Biochemist: What surface does this binder cover?

Structural biologist: A face of β-strands and an adjoining histidine-rich loop on the target, a bacterial solute-binding protein family 5 domain-containing protein. All structures here are computed, and every binding change is a model's judgment of the interface, not a measurement.

Biochemist: The target sequence is MINSHFQAVEKTINDDPLVITFDLERIYTSQIRAYIKGKINFADGTSLALFQHVQIAENGLDITDYRYHYMNADGQMIFRYDNAPHHREIETFPHHKHLQTGLQCAIMPTVKDILREIDLIIMEALI

The starting binder, a 63-residue minibinder and our first baseline, is MRRRRRRVRERTLAMAANRSASPEEVDAELEELYEAFGDSEDDADYDEYMFLKYTILAAYGRA

Take the binder substitutions E31M, Y34F and Y54P. Glu31 hydrogen-bonds to target His86, Tyr34 rests against target Ala84 and His86, and Tyr54 contacts target His53 and Asp65. Which way, if any, does binding move?

Structural biologist: Sharply downward in the prediction, with no reliable placement of the binder. Proline may disrupt the third helix, though any of the three could be responsible.

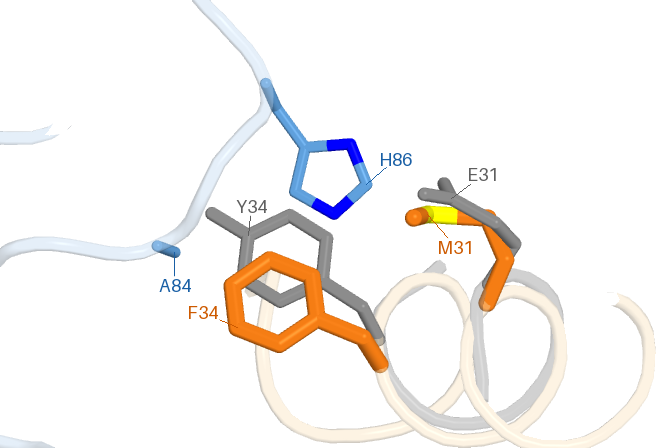
Y34F and E31M overlaid on the earlier pose near target Ala84 and His86, with old side chains gray, new ones orange and target residues blue. Dashes in these pictures mark polar contacts in a single prediction; the text follows the consensus of the predictions, so the two can differ.

Biochemist: Binder loop residue Glu41 only grazes target Arg67, His69, Met77 and Arg80. With E41M, is the complex more or less stable?

Structural biologist: About equally stable, as modelled, so the baseline stays. Met41 hydrogen-bonds to target Arg67 through its backbone, which needs no particular side chain.

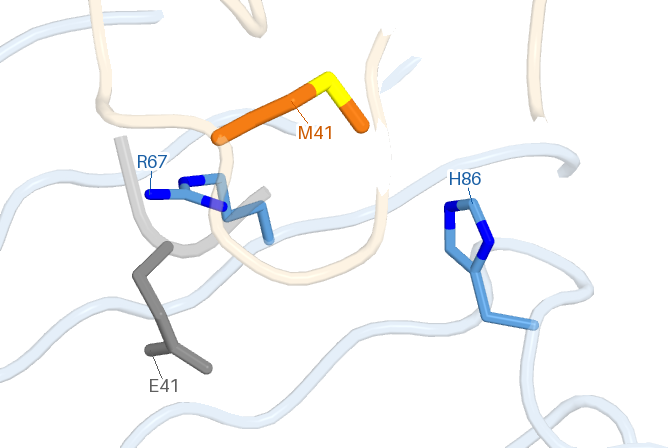
E41M with target Arg67 and His86, the old binder overlaid on the new pose.

Biochemist: Binder Gly38 brushes target Arg67, Asp43 pairs with that arginine and hydrogen-bonds to target His69, and Tyr46 lies against target Phe51 and Arg67. Are G38R, D43Q and Y46E a good or bad idea?

Structural biologist: Bad; predicted binding plunges, leaving no credible pose. Together they remove an acid and a ring beside target Arg67 and add a positive charge that may repel it.

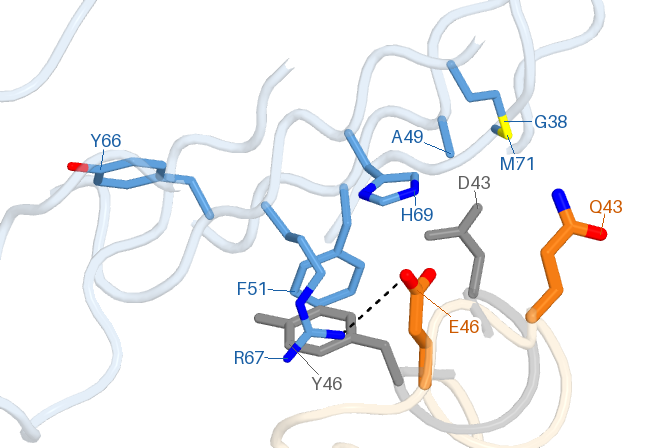
Y46E and D43Q near target Phe51, Arg67 and His69.

Biochemist: Suppose the baseline acquires E31K, changing the second-helix glutamate bonded to target His86. Where does binding go?

Structural biologist: Upward, the model suggests, and this becomes the baseline. Lys31 makes no lasting target contact, while binder Asp43 now touches target Phe51. The hydrogen bond seems dispensable, but the contacts don't clearly explain the gain.

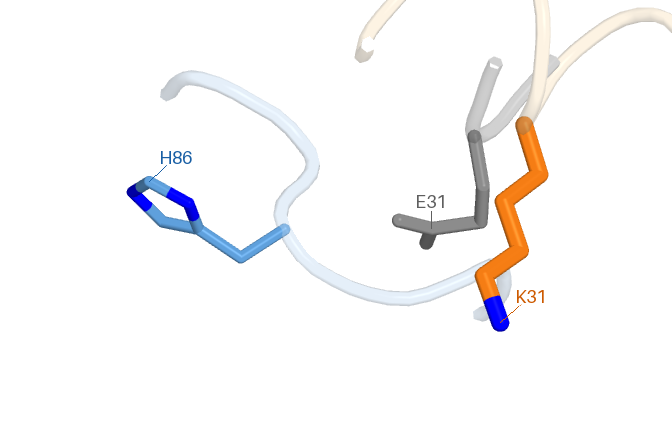
E31K beside target His86.

Biochemist: Rate D27H, Y34W, D47L and Y54H for affinity. Binder Asp27 has no regular partner, Tyr34 meets the target's His86 loop, Asp47 pairs with target Lys37, and Tyr54 hydrogen-bonds to target His53, Thr64 and Asp65.

Structural biologist: Negative, by prediction. Trp34 adds contact with target Pro85, but Leu47 cannot form the salt bridge, and His54 loses the bond to target Thr64. Those polar losses may outweigh the extra packing.

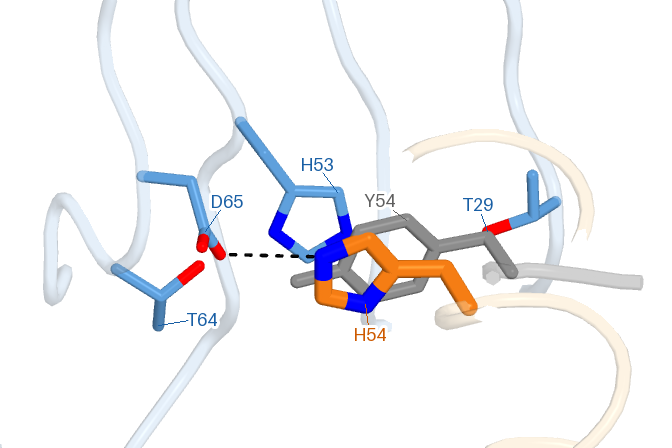
Y54H among target His53, Thr64 and Asp65.

Biochemist: In what direction do A17N, D27E, Y46Q and R62L move binding? Binder Ala17 and Asp27 lack steady contacts, Arg62 skims target Arg33, and Tyr46 covers target Phe51 and Arg67.

Structural biologist: Steeply downward; the model finds no convincing complex. I suspect the missing ring at 46, the only one of these positions with substantial contact.

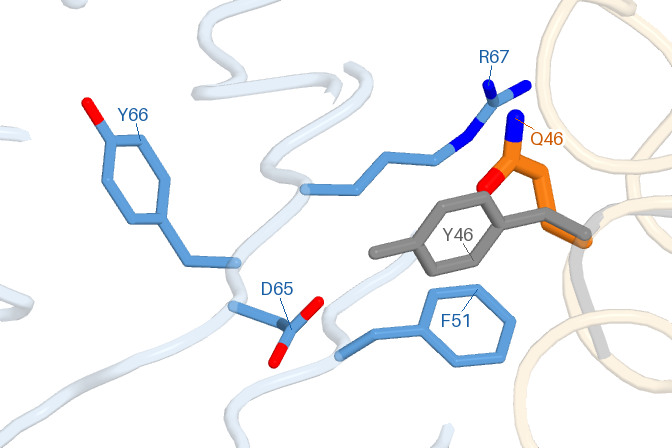
Y46Q overlaid on the earlier pose near target Phe51 and Arg67.

Biochemist: Binder Arg5, in the first helix, has no steady target contact. Does R5K make the complex more or less stable?

Structural biologist: Its computed stability is about the same, and the baseline stands. Lysine keeps the charge and likewise stays off the interface.

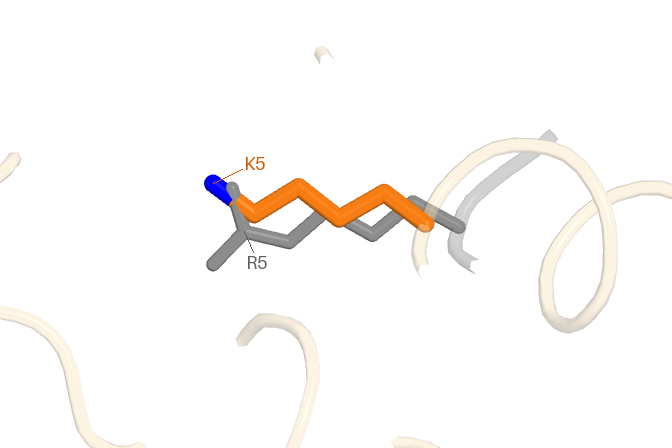
R5K, with no target residue close enough to draw.

Biochemist: The binder's terminal Ala63 touches target Arg33 and makes a backbone hydrogen bond to it. Is A63V a good idea?

Structural biologist: A bad one; predicted affinity falls steeply. Val63 keeps both interactions, although binder Tyr54 loses its bond to target His53 and Met50 its contact with target Tyr35. These changes hardly explain so large a drop.

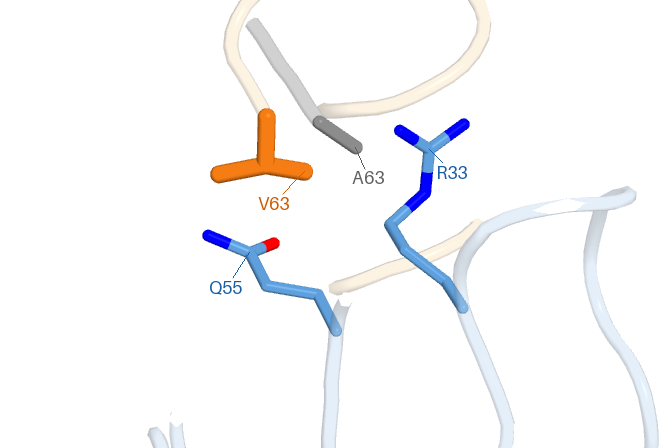
A63V near target Arg33 and Gln55, the old binder overlaid on the new pose.

Biochemist: Imagine the baseline with D43S, K53M and A58K. Binder Asp43 engages target Arg67 and His69, Lys53 pairs with target Asp65, and Ala58 has no regular partner. Which way does binding go?

Structural biologist: Far downward, most likely, as no dependable pose is predicted. Neither serine nor methionine can form a salt bridge, so lost charge pairing is a plausible cause.

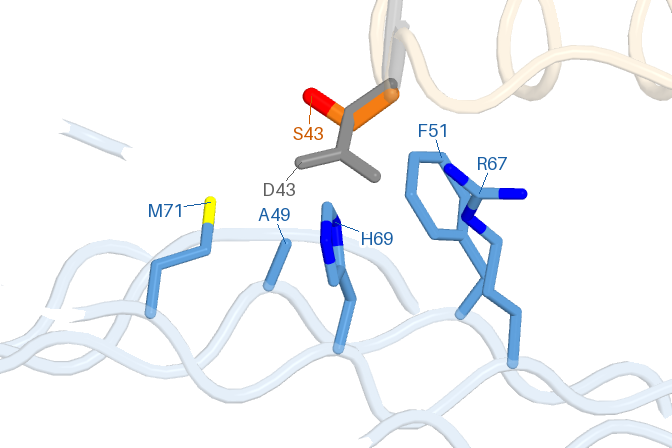
D43S overlaid on the earlier pose near target Arg67 and His69.

Biochemist: How do you rate Y34V, E41D and Y46W? Binder Tyr34 contacts target Ala84 and His86, Glu41 now engages target Arg67 and Arg80, and Tyr46 sits on target Phe51 and Arg67.

Structural biologist: Strongly positive in the prediction, and all three enter the baseline. Trp46 keeps the tyrosine's partners and also reaches target Tyr66, Asp82 and Ala84. Val34 fits against target Pro85 and His86, Asp41 preserves the glutamate's interactions, and binder Asp39 and Ser40 now engage target Arg80. The broader indole may fill the site better, but the three share the credit.

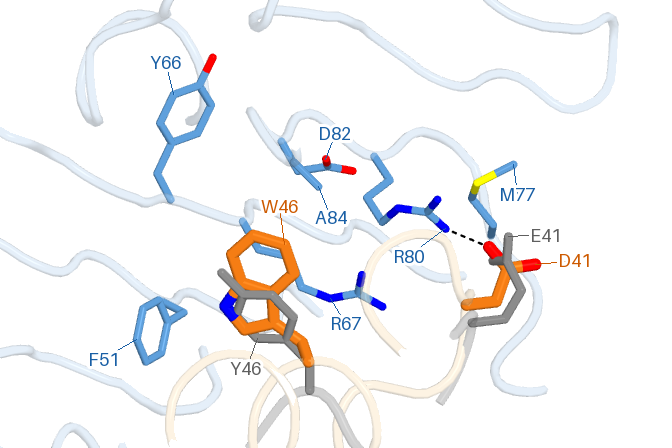
Y46W and E41D with target Phe51, Tyr66, Arg67, Arg80, Asp82 and Ala84.

Biochemist: Binder Lys31 now just brushes target Arg88. Does K31E move binding?

Structural biologist: Predicted binding stays put, so Lys31 remains. Glutamate also only brushes that arginine, suggesting that charge here matters little in this baseline.

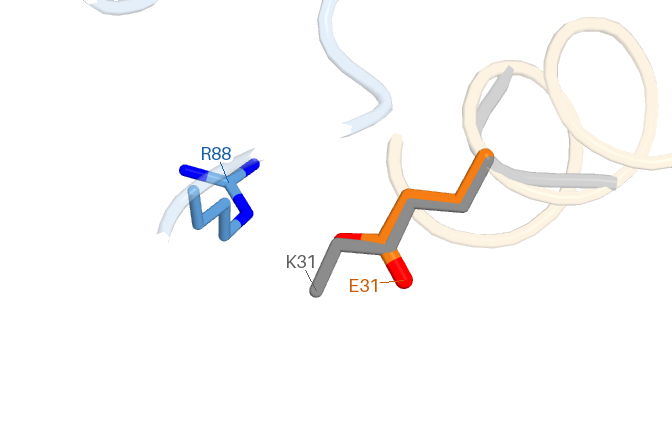
K31E near target Arg88.

Biochemist: Is the complex more or less stable with V34I, D41T, D43N and K53I? Binder Val34 touches target Pro85 and His86, while Asp41, Asp43 and Lys53 pair with target Arg80, Arg67 and Asp65, respectively.

Structural biologist: Much less stable, by prediction, with no trustworthy pose. Neutralizing those charges together probably costs too much, even though asparagine keeps aspartate's shape.

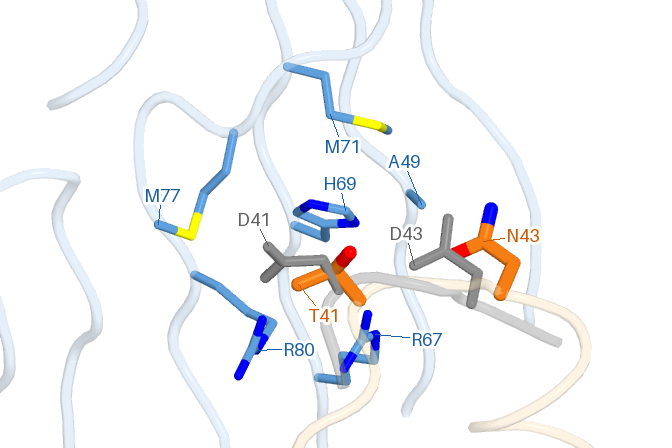
D41T and D43N overlaid on the earlier pose near target Arg67, His69 and Arg80.

Biochemist: Binder Asp42 grazes target Arg67, Met50 lies against target Phe51 and Asp65, and Tyr54 contacts target His53, Thr64 and Asp65. D42I, M50F and Y54R: good or bad?

Structural biologist: Bad; modelled binding collapses and the placement is uncertain. Rigid phenylalanine may not fit where methionine flexes, and arginine may be a poor substitute for the tyrosine ring.

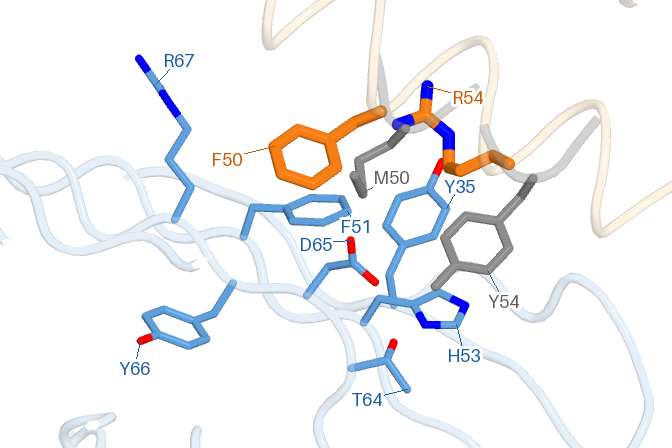
Y54R and M50F near target Phe51, His53 and Asp65.

Biochemist: What if the baseline takes V34N, W46I, M50I and Y54S? Binder Val34 meets the target's His86 loop, Trp46 and Met50 flank target Phe51, and Tyr54 covers target His53.

Structural biologist: Binding is expected to fall a long way, and no clear pose emerges. Replacing both rings with smaller side chains probably leaves much of the strand face uncovered.

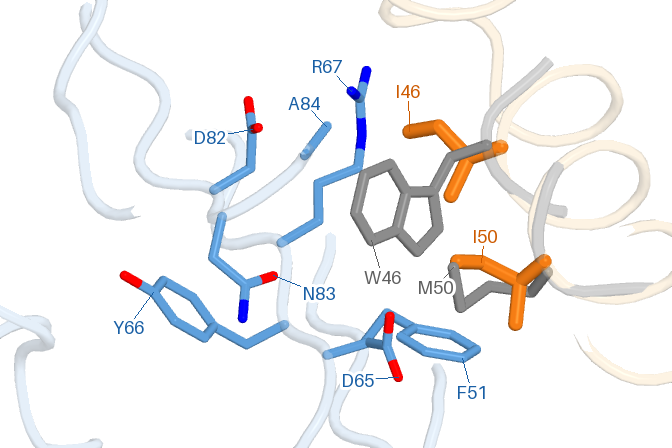
W46I and M50I overlaid on the earlier pose near target Phe51, Tyr66 and Arg67.

Biochemist: Rate K31S, E35V, Y49I and Y54E. Binder Lys31, Glu35 and Tyr49 skim the target loop from Ala84 to Arg88, while Tyr54 hydrogen-bonds to target Thr64 and Asp65.

Structural biologist: Strongly negative, as computed. The binder shifts: Glu54 pairs with target Arg33, Val35 settles against target Pro85 and His86, and binder Asp39 and Ser40 release target Arg80. Repulsion between Glu54 and target Asp65 may contribute.

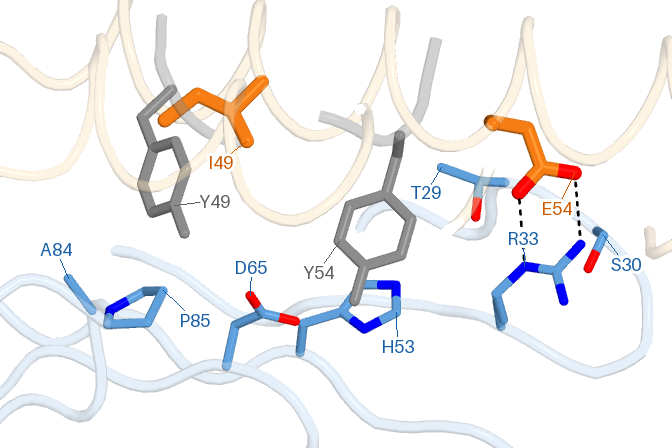
Y54E and Y49I with target Arg33, Asp65, Ala84 and Pro85.

Biochemist: Which way do V34A, D39T and Y49F send binding? Binder Val34 touches target Pro85 and His86, Asp39 pairs with target Arg80, and Tyr49 grazes target Ala84 and Pro85.

Structural biologist: Far downward in the model. Phe49 leans on target Ala84, but Ala34 no longer reaches target His86, and both Thr39 and binder Ser40 lose target Arg80. A looser hold around that arginine is a likely reason.

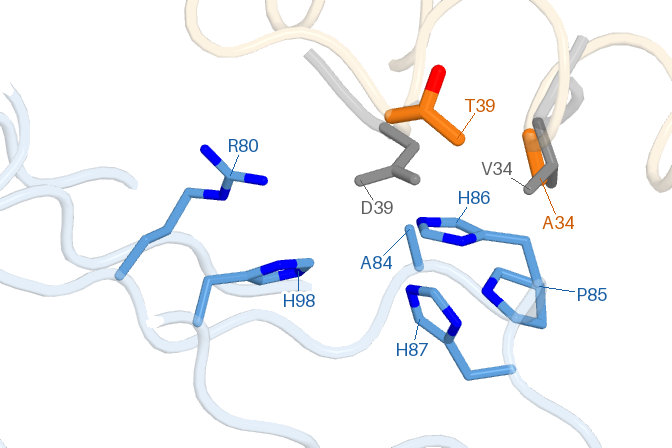
D39T and V34A near target Arg80, Pro85 and His86.

Biochemist: With R2P, R5K, K31E and A63Q, is the complex more or less stable? Binder Arg2 and Arg5 lack steady contacts, Lys31 brushes target Arg88, and Ala63 bonds to target Arg33 through its backbone.

Structural biologist: More stable, the model predicts, and all four join the baseline. Gln63 rests against target Arg33 without that bond, and binder Asp39 gains a hydrogen bond to target His86. R5K and K31E were each neutral alone, which hints at Gln63 or Pro2 without isolating either.

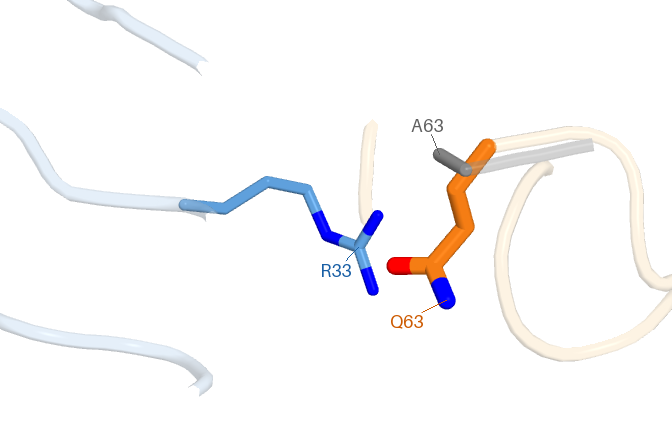
A63Q beside target Arg33.

Biochemist: Binder Trp46 spans target Phe51, Tyr66, Arg67, Asp82 and Ala84. Is W46E a good or bad idea?

Structural biologist: Bad; predicted binding drops drastically, with no reliable pose. This lone substitution shows that the position matters. Glutamate probably covers too little surface and may be repelled by target Asp82.

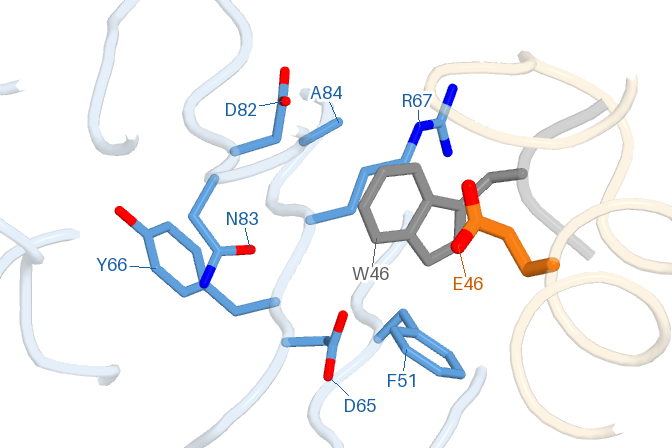
W46E near target Phe51, Tyr66, Arg67 and Asp82.

Biochemist: Which design is best overall?

Structural biologist: The baseline carrying R2P, R5K, Y34V, E41D, Y46W and A63Q, with residue 31 back to glutamate. It has a confidently modelled interface and is predicted to bind far better than the start.

Its sequence is MPRRKRRVRERTLAMAANRSASPEEVDAELEELVEAFGDSDDDADWDEYMFLKYTILAAYGRQ

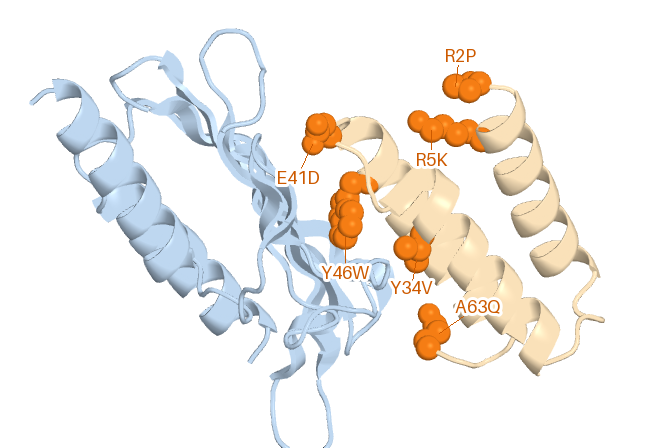
The final complex, with the target pale blue, the binder pale orange and side chains that differ from the start as orange spheres.

Biochemist: So what does this target want from a binder?

Structural biologist: The predictions favor a large aromatic at binder position 46, tryptophan in the best design, over target Phe51, Tyr66 and Arg67. Further along that helix, they favor flexible Met50 against target Phe51 and Tyr54 packing and hydrogen-bonding around target His53 and Asp65. Compact Val34 suits the target's His86 loop.

They also favor matched charges: binder Asp39 and Asp41 facing target Arg80, Asp43 facing target Arg67, Asp47 facing target Lys37, and Lys53 facing target Asp65. Most of this comes from combined substitutions, so individual contributions remain uncertain.

They disfavor losing the ring at 46, neutralizing several paired charges together, and valine at 63, and every design that replaces Tyr54 fares worse.